Scientist: The target is a lipocalin-like domain-containing protein from Flavobacteriaceae, and the binder is a nanobody.

Target sequence: MKFKKSLQMAVCLIVIFQSVSCNSQSTNSSNIQGNWFPEYLGDINEAYTEFYIDDTSVYYFNPTSETISTNEYYITNSKLYFGKDNGDSAKLMGTVSIKNDTLTIVNEAGNSSFLKQNELPSLEDLINDDTSLDIFFEGYINREAVWNENKYKP
Starting nanobody sequence: QVKLQQSGGGLVQPGGSLRLSCAASESIVGMVSMGWYRQAPGNQRELVATIFRDGSIKYADSVKGRFTISRDNAKNTVYLQMNNLEPGDTAVYYCNLLAEDEDGDLRFYWGQGTQVTVSS

The predicted pose of the binder on its target:
């Protein structure tokens, strides 16, 4: 039996499996850590926010009350849950993926896209006492203003 | 509703020592950090020392080796021992707490401030 045809199909299957493995990498907590802000996707109802993800928690800055909301999180099968891993009250937030420093969350409400926030001072800096609230908030407002300006450009 | 009550401070000669205290009015739920900032006239408020929930400590470079932060967990109190004081340490010192509020959000709480003056 000639195996030339079978060998070429085996080589193609190996290449296909390598391509599948590149696409099958799961998202985990180390992949999503960092400071994030929304990518404007064209919906006028989108609003600026900043959040920081460490190894256990997501932190949101609320500019009106000058408070920080927190949620413990875990990731299972690329699904992001808020709550304790052993808790009955965990809430599914969506399916998460990351590519090229863009974090995407897909749920029943649709797709949300976030970009890595590299400008200082960051929410991470605030949590770690590397900046004061006043200095952080000034930066936050300036970043929000730039983001809103891009949102309304024709 | 957490309130921070400071005590200590005053006027000292260079090389002197002071100890500041900051007591929380009630048990602190969900503490992230507790510590001290200072503000001299015309300057922004700057970090002096912070103790985190996990017990790790951060100092400003300008006070390392001279100041020591400590916490009494049972009394919800943080202390700042200030040794070898210099005229540049003259400022209003503020106790700071980052902890959960009634809604479960992290909030910054500030003490009333205490004047420290190191005579030149």
């Amino acid at each position: 039996m000639k195996f030339k045809k079978s060998l070429q199909m085996a080589v193609c299957l190996i290449v296909i499996f390598q391509s599948v493995s590149c696409n099958s990498q799961s998202t985990n907590s180390s992949n999503i850590q960092g400071n994030w802000f929304p990518e404007y996707l064209g919906d006028i109802n989108e609003a600026y926010t900043e959040f920081y993800i460490d190894d256990t928690s997501v932190y949101y800055f609320n500019p009106t009350s000058e408070t920080i909301s927190t949620n413990e999180y875990y990731i299972t099968n690329s699904k992001l849950y808020f709550g304790k891993d052993n808790g009955d009250s965990a809430k599914l937030m969506g399916t998460v993926s990351i590519k090229n420093d863009t974090l995407t969350i897909v749920n029943e409400a649709g797709n949300s896209s976030f970009l890595k926030q590299n400008e200082l001072p960051s929410l991470e800096d605030l949590i770690n006492d590397d900046t004061s609230l006043d200095i952080f908030f000034e930066g936050y407002i300036n970043r929000e203003a730039v983001w809103n300006e891009n949102k309304y450009k024709p | 509703q957490v309130k921070l009550q400071q005590s200590g401070g005053g006027l000292v000669q260079p090389g002197g020592s002071l100890r500041l205290s900051c007591a929380a009015s009630e048990s602190i739920v969900g503490m992230v950090s507790m510590g001290w900032y200072r503000q001299a006239p015309g300057n922004q408020r700057e970090l002096v020392a912070t103790i985190f929930r996990d017990g790790s400590i951060k100092y400003a470079d300008s006070v390392k080796g001279r100041f020591t932060i400590s916490r009494d967990n049972a009394k919800n109190t943080v202390y700042l021992q200030m040794n070898n004081l210099e005229p540049g340490d003259t400022a209003v010192y503020y106790c700071n707490l980052l902890a959960e509020d009634e809604d479960g959000d992290l909030r910054f709480y500030w003490g009333q401030g205490t004047q420290v003056t190191v005579s030149s």

All structures and effects discussed here come from computation, with the effects read from interface scores; none is an experimental result.

Scientist: Take S33L first. Ser33 sits in CDR1 of the nanobody and makes only marginal contact with the target's Asp129. What does leucine do there?

Colleague: Numbering simply runs along each chain. The S33L mutant is far superior by the score, so it becomes the current lead. Leu33 now packs against target Asp129, and the binder's Lys58 gains a hydrogen bond to that residue's backbone. The larger side chain probably helps by covering more surface, although leucine cannot answer the aspartate's charge.

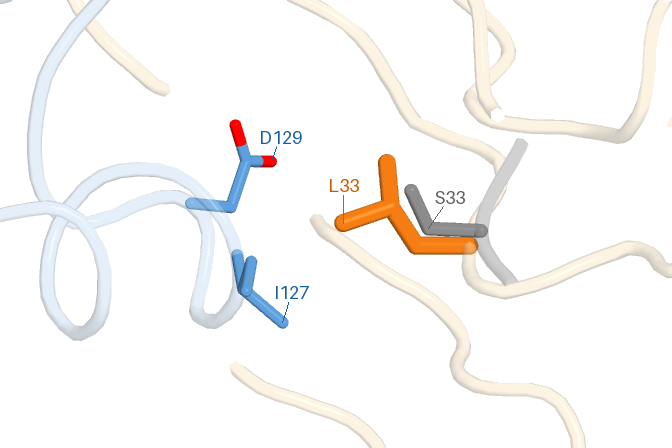
Close-up of S33L, with the old side chain in gray, the new one in orange and target residues Ile127 and Asp129 in blue. Only one of the repeated predictions is pictured each time, with dashes for its possible hydrogen bonds; the text follows the consensus of the predictions, so the two can differ.

Scientist: Now V32T/L33R/F52R, made together on that lead. In CDR1, Val32 lies near target Ile127 without really engaging it, and Leu33 packs on Asp129. In CDR2, Phe52 packs on Asn128.

Colleague: Predicted affinity rises, and the triple mutant is the new lead. Arg33 and Arg52 both form salt bridges with target Asp129, and Arg52 also hydrogen-bonds to the backbone of Ile127. Thr32 has no steady contact. The binder's Tyr37 leaves Asp129 for Ser132 and the backbone of Leu133. Positive charge beside an acidic residue is a likely reason for the gain, but the three substitutions arrive together, so none can claim it alone.

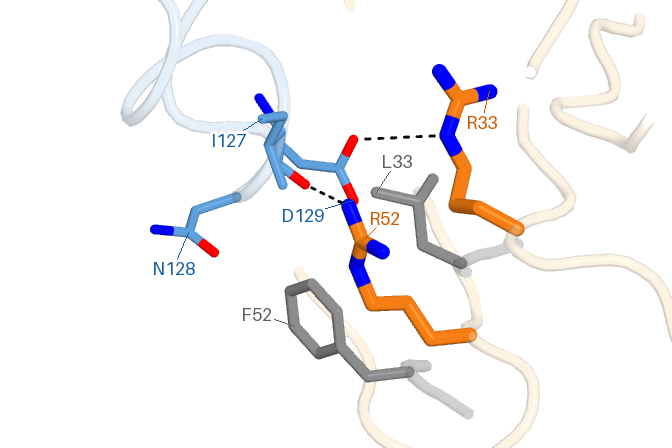
Close-up of F52R and L33R, with target residues Ile127, Asn128 and Asp129.

Scientist: What about A99G? Ala99 is in CDR3 and has no steady contact with the target.

Colleague: This one is predicted to be harmful, and the current lead stays. Gly99 touches nothing either, so its own contacts explain nothing. The modelled differences lie in the framework: Tyr37 loses its hydrogen bond to the backbone of target Leu133, Gln44 no longer packs on Asp134, and the backbone of Arg45 loses its hydrogen bond to Asp134. Why removing one methyl group goes with those losses is unclear.

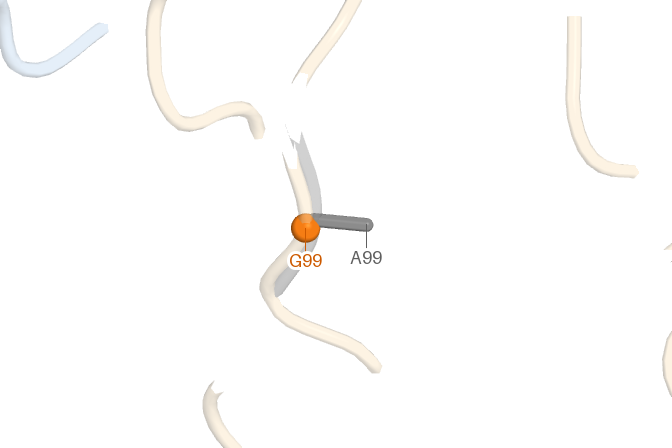
Close-up of A99G, with no target residue close enough to be drawn.

Scientist: R33S puts serine back in CDR1. In the current lead, Arg33 packs on target Asp129 and forms a salt bridge with it.

Colleague: The mutant is inferior by the score, so Arg33 stays. Ser33 does hydrogen-bond to Asp129, but the salt bridge and the packing are gone, as are the same three framework contacts that A99G loses. The inference is that a small polar group is a poor substitute for a long, charged one beside this aspartate.

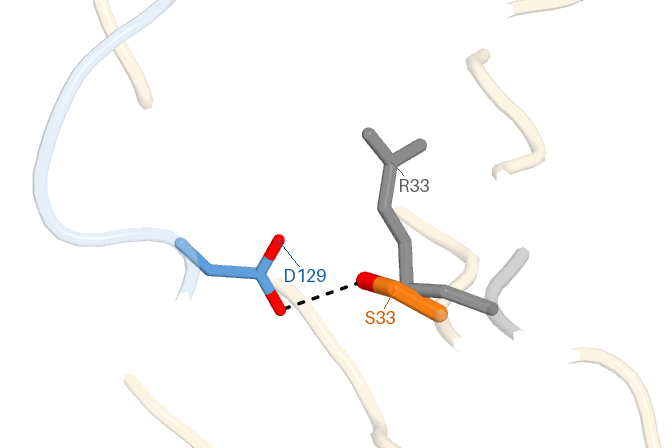
Close-up of R33S, with target residue Asp129.

Scientist: And R52P, in CDR2? Arg52 bridges to target Asp129 and hydrogen-bonds to the backbone of Ile127.

Colleague: Predicted affinity falls a long way, and the lead is unchanged. Pro52 has no steady contact with the target. Gln44 shifts its packing from Asp134 to Ile135, which evidently doesn't compensate. Proline has neither the charge nor the reach of arginine, which probably accounts for much of the drop.

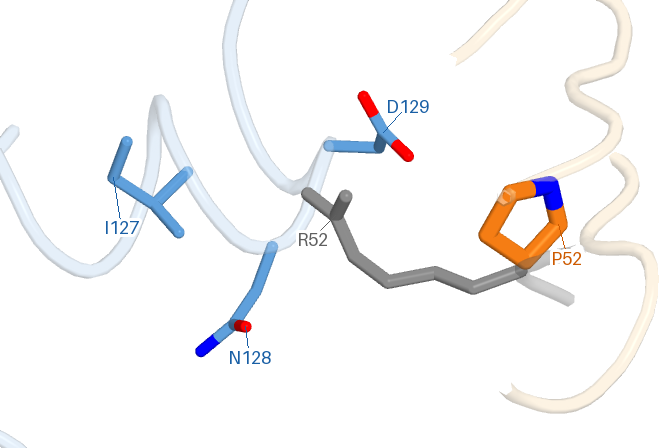
Close-up of R52P, with target residues Ile127, Asn128 and Asp129.

Scientist: Next is a combination, K58R/L106V/R107H. Lys58, in CDR2, hydrogen-bonds to the backbone of target Asn128, packs on Asp129 and forms a salt bridge with Asp130. In CDR3, Leu106 pairs backbone to backbone with Ile68 and packs on Thr70, while Arg107 packs on Thr67.

Colleague: The triple mutant is expected to be a weaker binder, and it isn't carried forward. The nanobody is modelled in a different pose: Arg58 forms a salt bridge with target Asp134, Val106 packs on Pro63 and Thr64, and His107 packs on Ala47. With the whole pose moved, the drop can't be assigned to any one substitution.

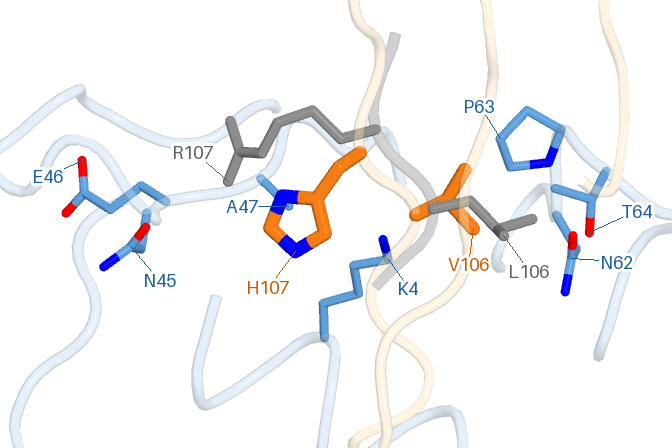
Close-up of L106V and R107H, with the old binder laid onto the new pose and target residues Lys4, Asn45, Glu46, Ala47, Asn62, Pro63 and Thr64.

Scientist: Then K58R alone is informative. It swaps one positive side chain for another, at the lysine that holds Asn128, Asp129 and Asp130.

Colleague: Alone, it is far inferior by the score, and Lys58 remains. Yet Arg58 keeps the salt bridge with target Asp130, packs on Asp129 and Asp130, and hydrogen-bonds to the backbones of Asn128 and Asp129. Its local contacts look richer, so they don't explain the result. The three framework contacts to Leu133 and Asp134 are lost again; perhaps the bulkier arginine disturbs the fit, but that is only an inference.

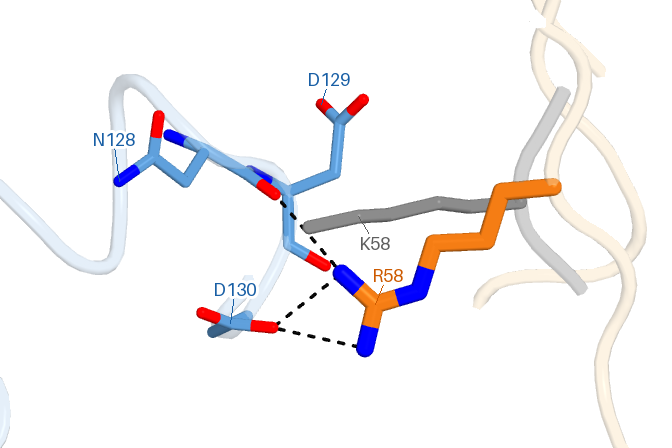
Close-up of K58R, with target residues Asn128, Asp129 and Asp130.

Scientist: Consider T50R/R52H/F108V. Thr50, in CDR2, hydrogen-bonds to and packs on target Asp129. Arg52 has its salt bridge there, and Phe108, in CDR3, packs on Ile68, Leu126 and Leu133.

Colleague: The combination is predicted to be strongly harmful, and the lead stands. The modelling doesn't settle on a reliable binding pose, so there are no new contacts to interpret. Valine is smaller than phenylalanine and would fill less of the greasy patch, which may contribute, but the three effects can't be separated.

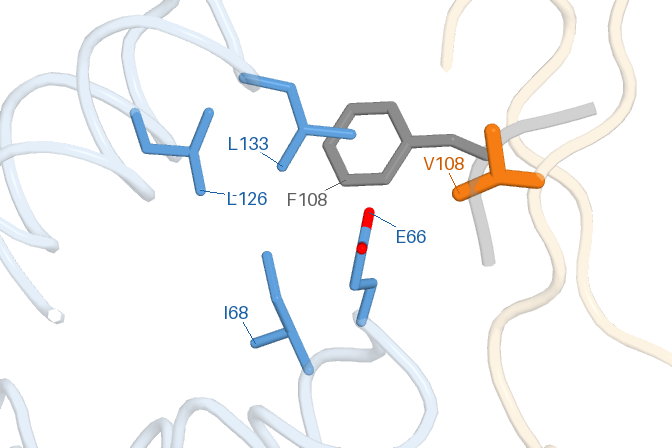
Close-up of F108V, with the variant laid onto the earlier design's pose and target residues Glu66, Ile68, Leu126 and Leu133.

Scientist: How about R52G/L106R/R107N? It removes the arginine that bridges to Asp129, the leucine that pairs with Ile68 and packs on Thr70, and the arginine that packs on Thr67.

Colleague: Expected to be a much weaker binder, so it is set aside. Again no dependable pose emerges. Gly52 cannot supply the lost charge, and Arg106 puts a charge where a greasy side chain sat. Either could matter; the combination doesn't say which.

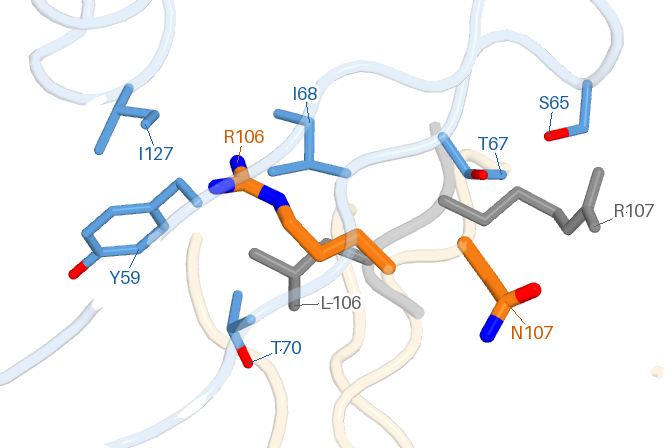
Close-up of L106R and R107N, with the variant laid onto the earlier design's pose and target residues Tyr59, Ser65, Thr67, Ile68, Thr70 and Ile127.

Scientist: T50S is a gentler change in CDR2. Thr50 both hydrogen-bonds to and packs on target Asp129.

Colleague: Even so, predicted affinity falls, and Thr50 is kept. Ser50 retains the hydrogen bond but not the packing, which fits the loss of threonine's methyl group. Arg33 gains a hydrogen bond to the backbone of target Leu126, while the framework contacts to Leu133 and Asp134 disappear.

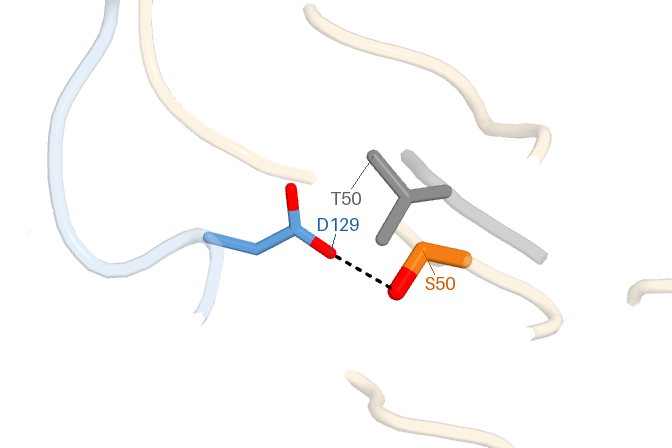
Close-up of T50S, with target residue Asp129.

Scientist: What if position 58 becomes aromatic, with K58F? The lysine's contacts are the Asn128 backbone, Asp129 and Asp130.

Colleague: The mutant is far inferior by the score, and the lead doesn't change. No trustworthy pose is found. Phenylalanine has no charge to offer target Asp130, a plausible reason for the fall.

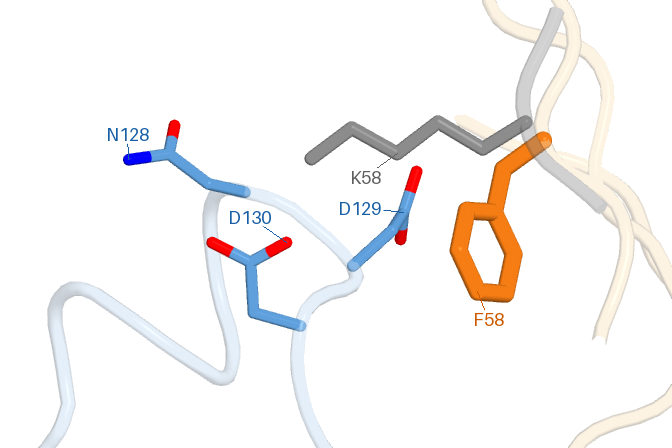
Close-up of K58F, with target residues Asn128, Asp129 and Asp130.

Scientist: L106I keeps CDR3 greasy at the residue that pairs with target Ile68 and packs on Thr70.

Colleague: It is nevertheless predicted to be very harmful, and Leu106 stays. Ile106 keeps the backbone pairing with Ile68 and packs on both Ile68 and Thr70, so the direct contacts don't account for the fall. Tyr37 and Gln44 lose their contacts with Leu133 and Asp134. The two side chains match in size and greasiness but differ in shape, which may be what counts.

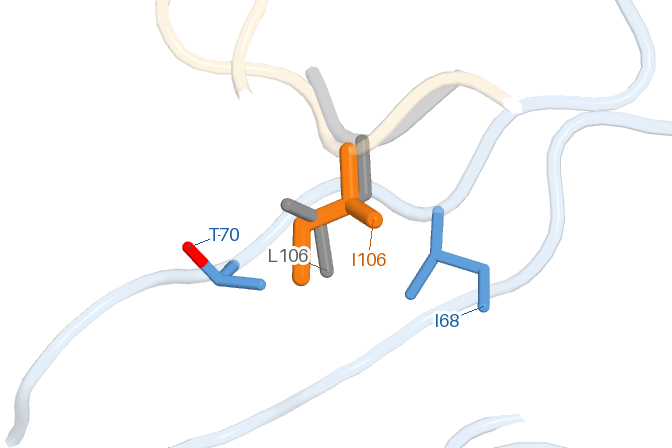
Close-up of L106I, with target residues Ile68 and Thr70.

Scientist: T32V returns CDR1 position 32 to the starting residue. Thr32 has no steady contact with the target.

Colleague: The substitution is predicted to be helpful, and this mutant becomes the current lead. Val32 doesn't contact the target steadily either. The one modelled change is a swap: the backbone of Arg45, rather than that of Leu47, now hydrogen-bonds to target Ser132. That hardly explains the gain, so the cause stays open.

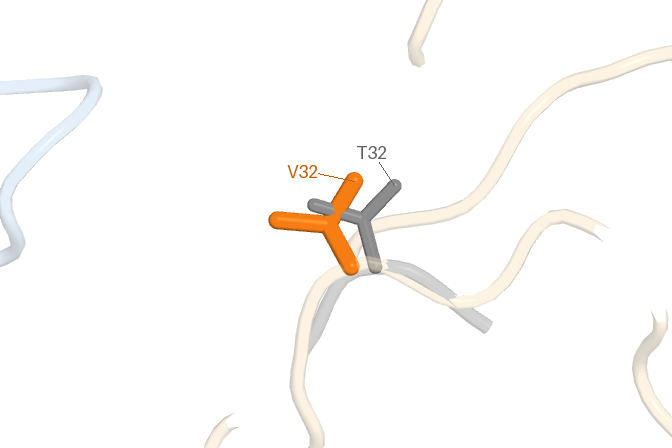
Close-up of T32V, with no target residue close enough to be drawn.

Scientist: On this lead, what does R52Y do? Arg52 still bridges to target Asp129 and hydrogen-bonds to the backbone of Ile127.

Colleague: Predicted affinity drops sharply, and Arg52 is retained. Tyr52 hydrogen-bonds to the backbone of target Asn128, but the salt bridge is gone. Arg33 picks up hydrogen bonds to the backbones of Leu126 and Ile127, and Tyr37 returns to Asp129, without rescuing the score. Loss of the positive charge is the likeliest reason.

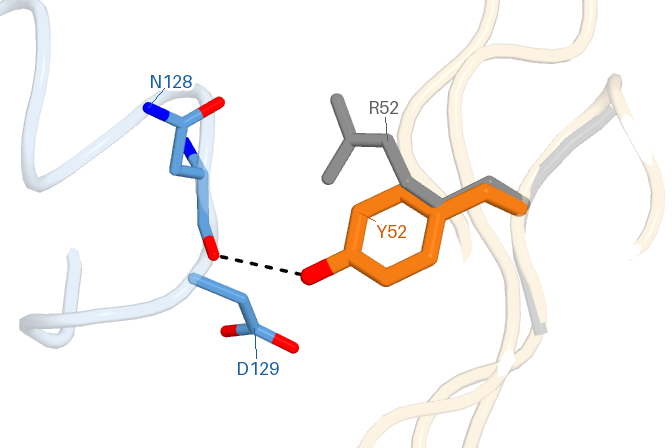
Close-up of R52Y, with the old binder laid onto the new pose and target residues Asn128 and Asp129.

Scientist: And K58I? Lys58 holds the Asn128 backbone and the charge of Asp130.

Colleague: Expected to be a far weaker binder, so the lysine stays. Ile58 only grazes target Asn128 and Asp130, losing both the hydrogen bond and the salt bridge. A greasy side chain seems ill suited to an acidic neighbor.

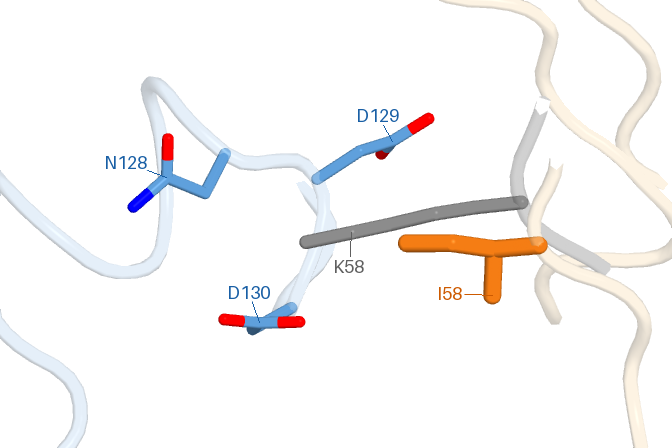
Close-up of K58I, with target residues Asn128, Asp129 and Asp130.

Scientist: Now T50I/D105E/F108L. Thr50 hydrogen-bonds to and packs on target Asp129, Asp105 does the same with Ser69 from CDR3, and Phe108 packs on Ile68, Leu126 and Leu133.

Colleague: This triple mutant is far inferior by the score, and the lead holds. No reliable pose comes out. Ile50 cannot make threonine's side-chain hydrogen bond, a possible factor, but the substitutions can't be told apart.

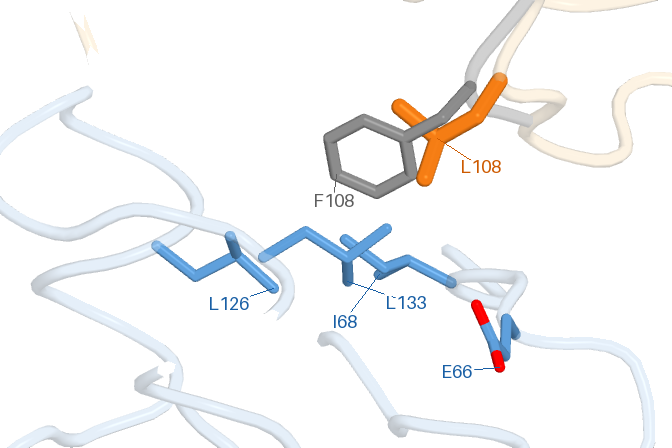
Close-up of F108L, with the variant laid onto the earlier design's pose and target residues Glu66, Ile68, Leu126 and Leu133.

Scientist: So which design ends up best?

Colleague: The T32V mutant. It differs from the start only by S33R/F52R, and is far superior to it by the score.

Final nanobody sequence: QVKLQQSGGGLVQPGGSLRLSCAASESIVGMVRMGWYRQAPGNQRELVATIRRDGSIKYADSVKGRFTISRDNAKNTVYLQMNNLEPGDTAVYYCNLLAEDEDGDLRFYWGQGTQVTVSS

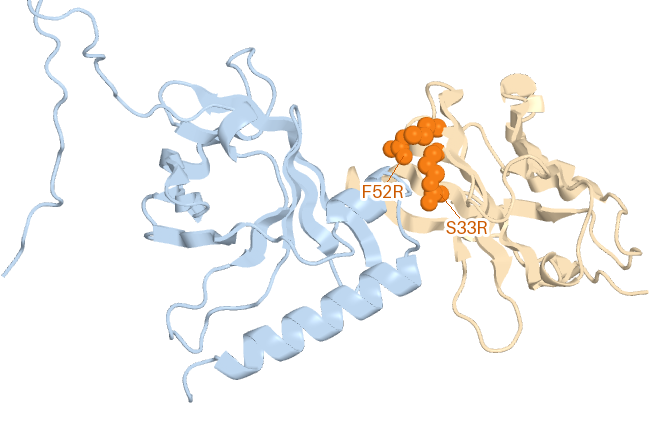
The whole final complex, with the target in pale blue, the binder in pale orange and the side chains that differ from the start as orange spheres.

Scientist: What does this target want from a binder?

Colleague: The predictions favor positive charge facing the acidic loop at Asp129 and Asp130. Arginine suits position 33, where serine scores worse. It also suits 52, where proline and tyrosine each cost a lot; glycine and histidine fail there too, but only in combinations. Position 58 favors lysine specifically: phenylalanine, isoleucine and even arginine all fall far behind, so charge alone isn't enough.

Thr50 appears to need both its hydrogen bond and its methyl group, since serine is weaker. In CDR3, Leu106 is favored beside Ile68 and Thr70, and even isoleucine is a poor swap. Phe108 covers the greasy patch of Ile68, Leu126 and Leu133, while Asp105 meets Ser69 and Arg107 packs on Thr67. Those three are changed only in combinations, so the case for keeping them is weaker.

Away from direct contact, the predictions favor Val32 over threonine and Ala99 over glycine, for reasons the contacts don't show. The framework also takes part, through Tyr37, Gln44, Arg45 and Leu47 around Asp129 to Glu138, though no substitution tests those residues. What to avoid, then, is giving up charge at 33, 52 or 58, and assuming that a similar side chain is a safe one.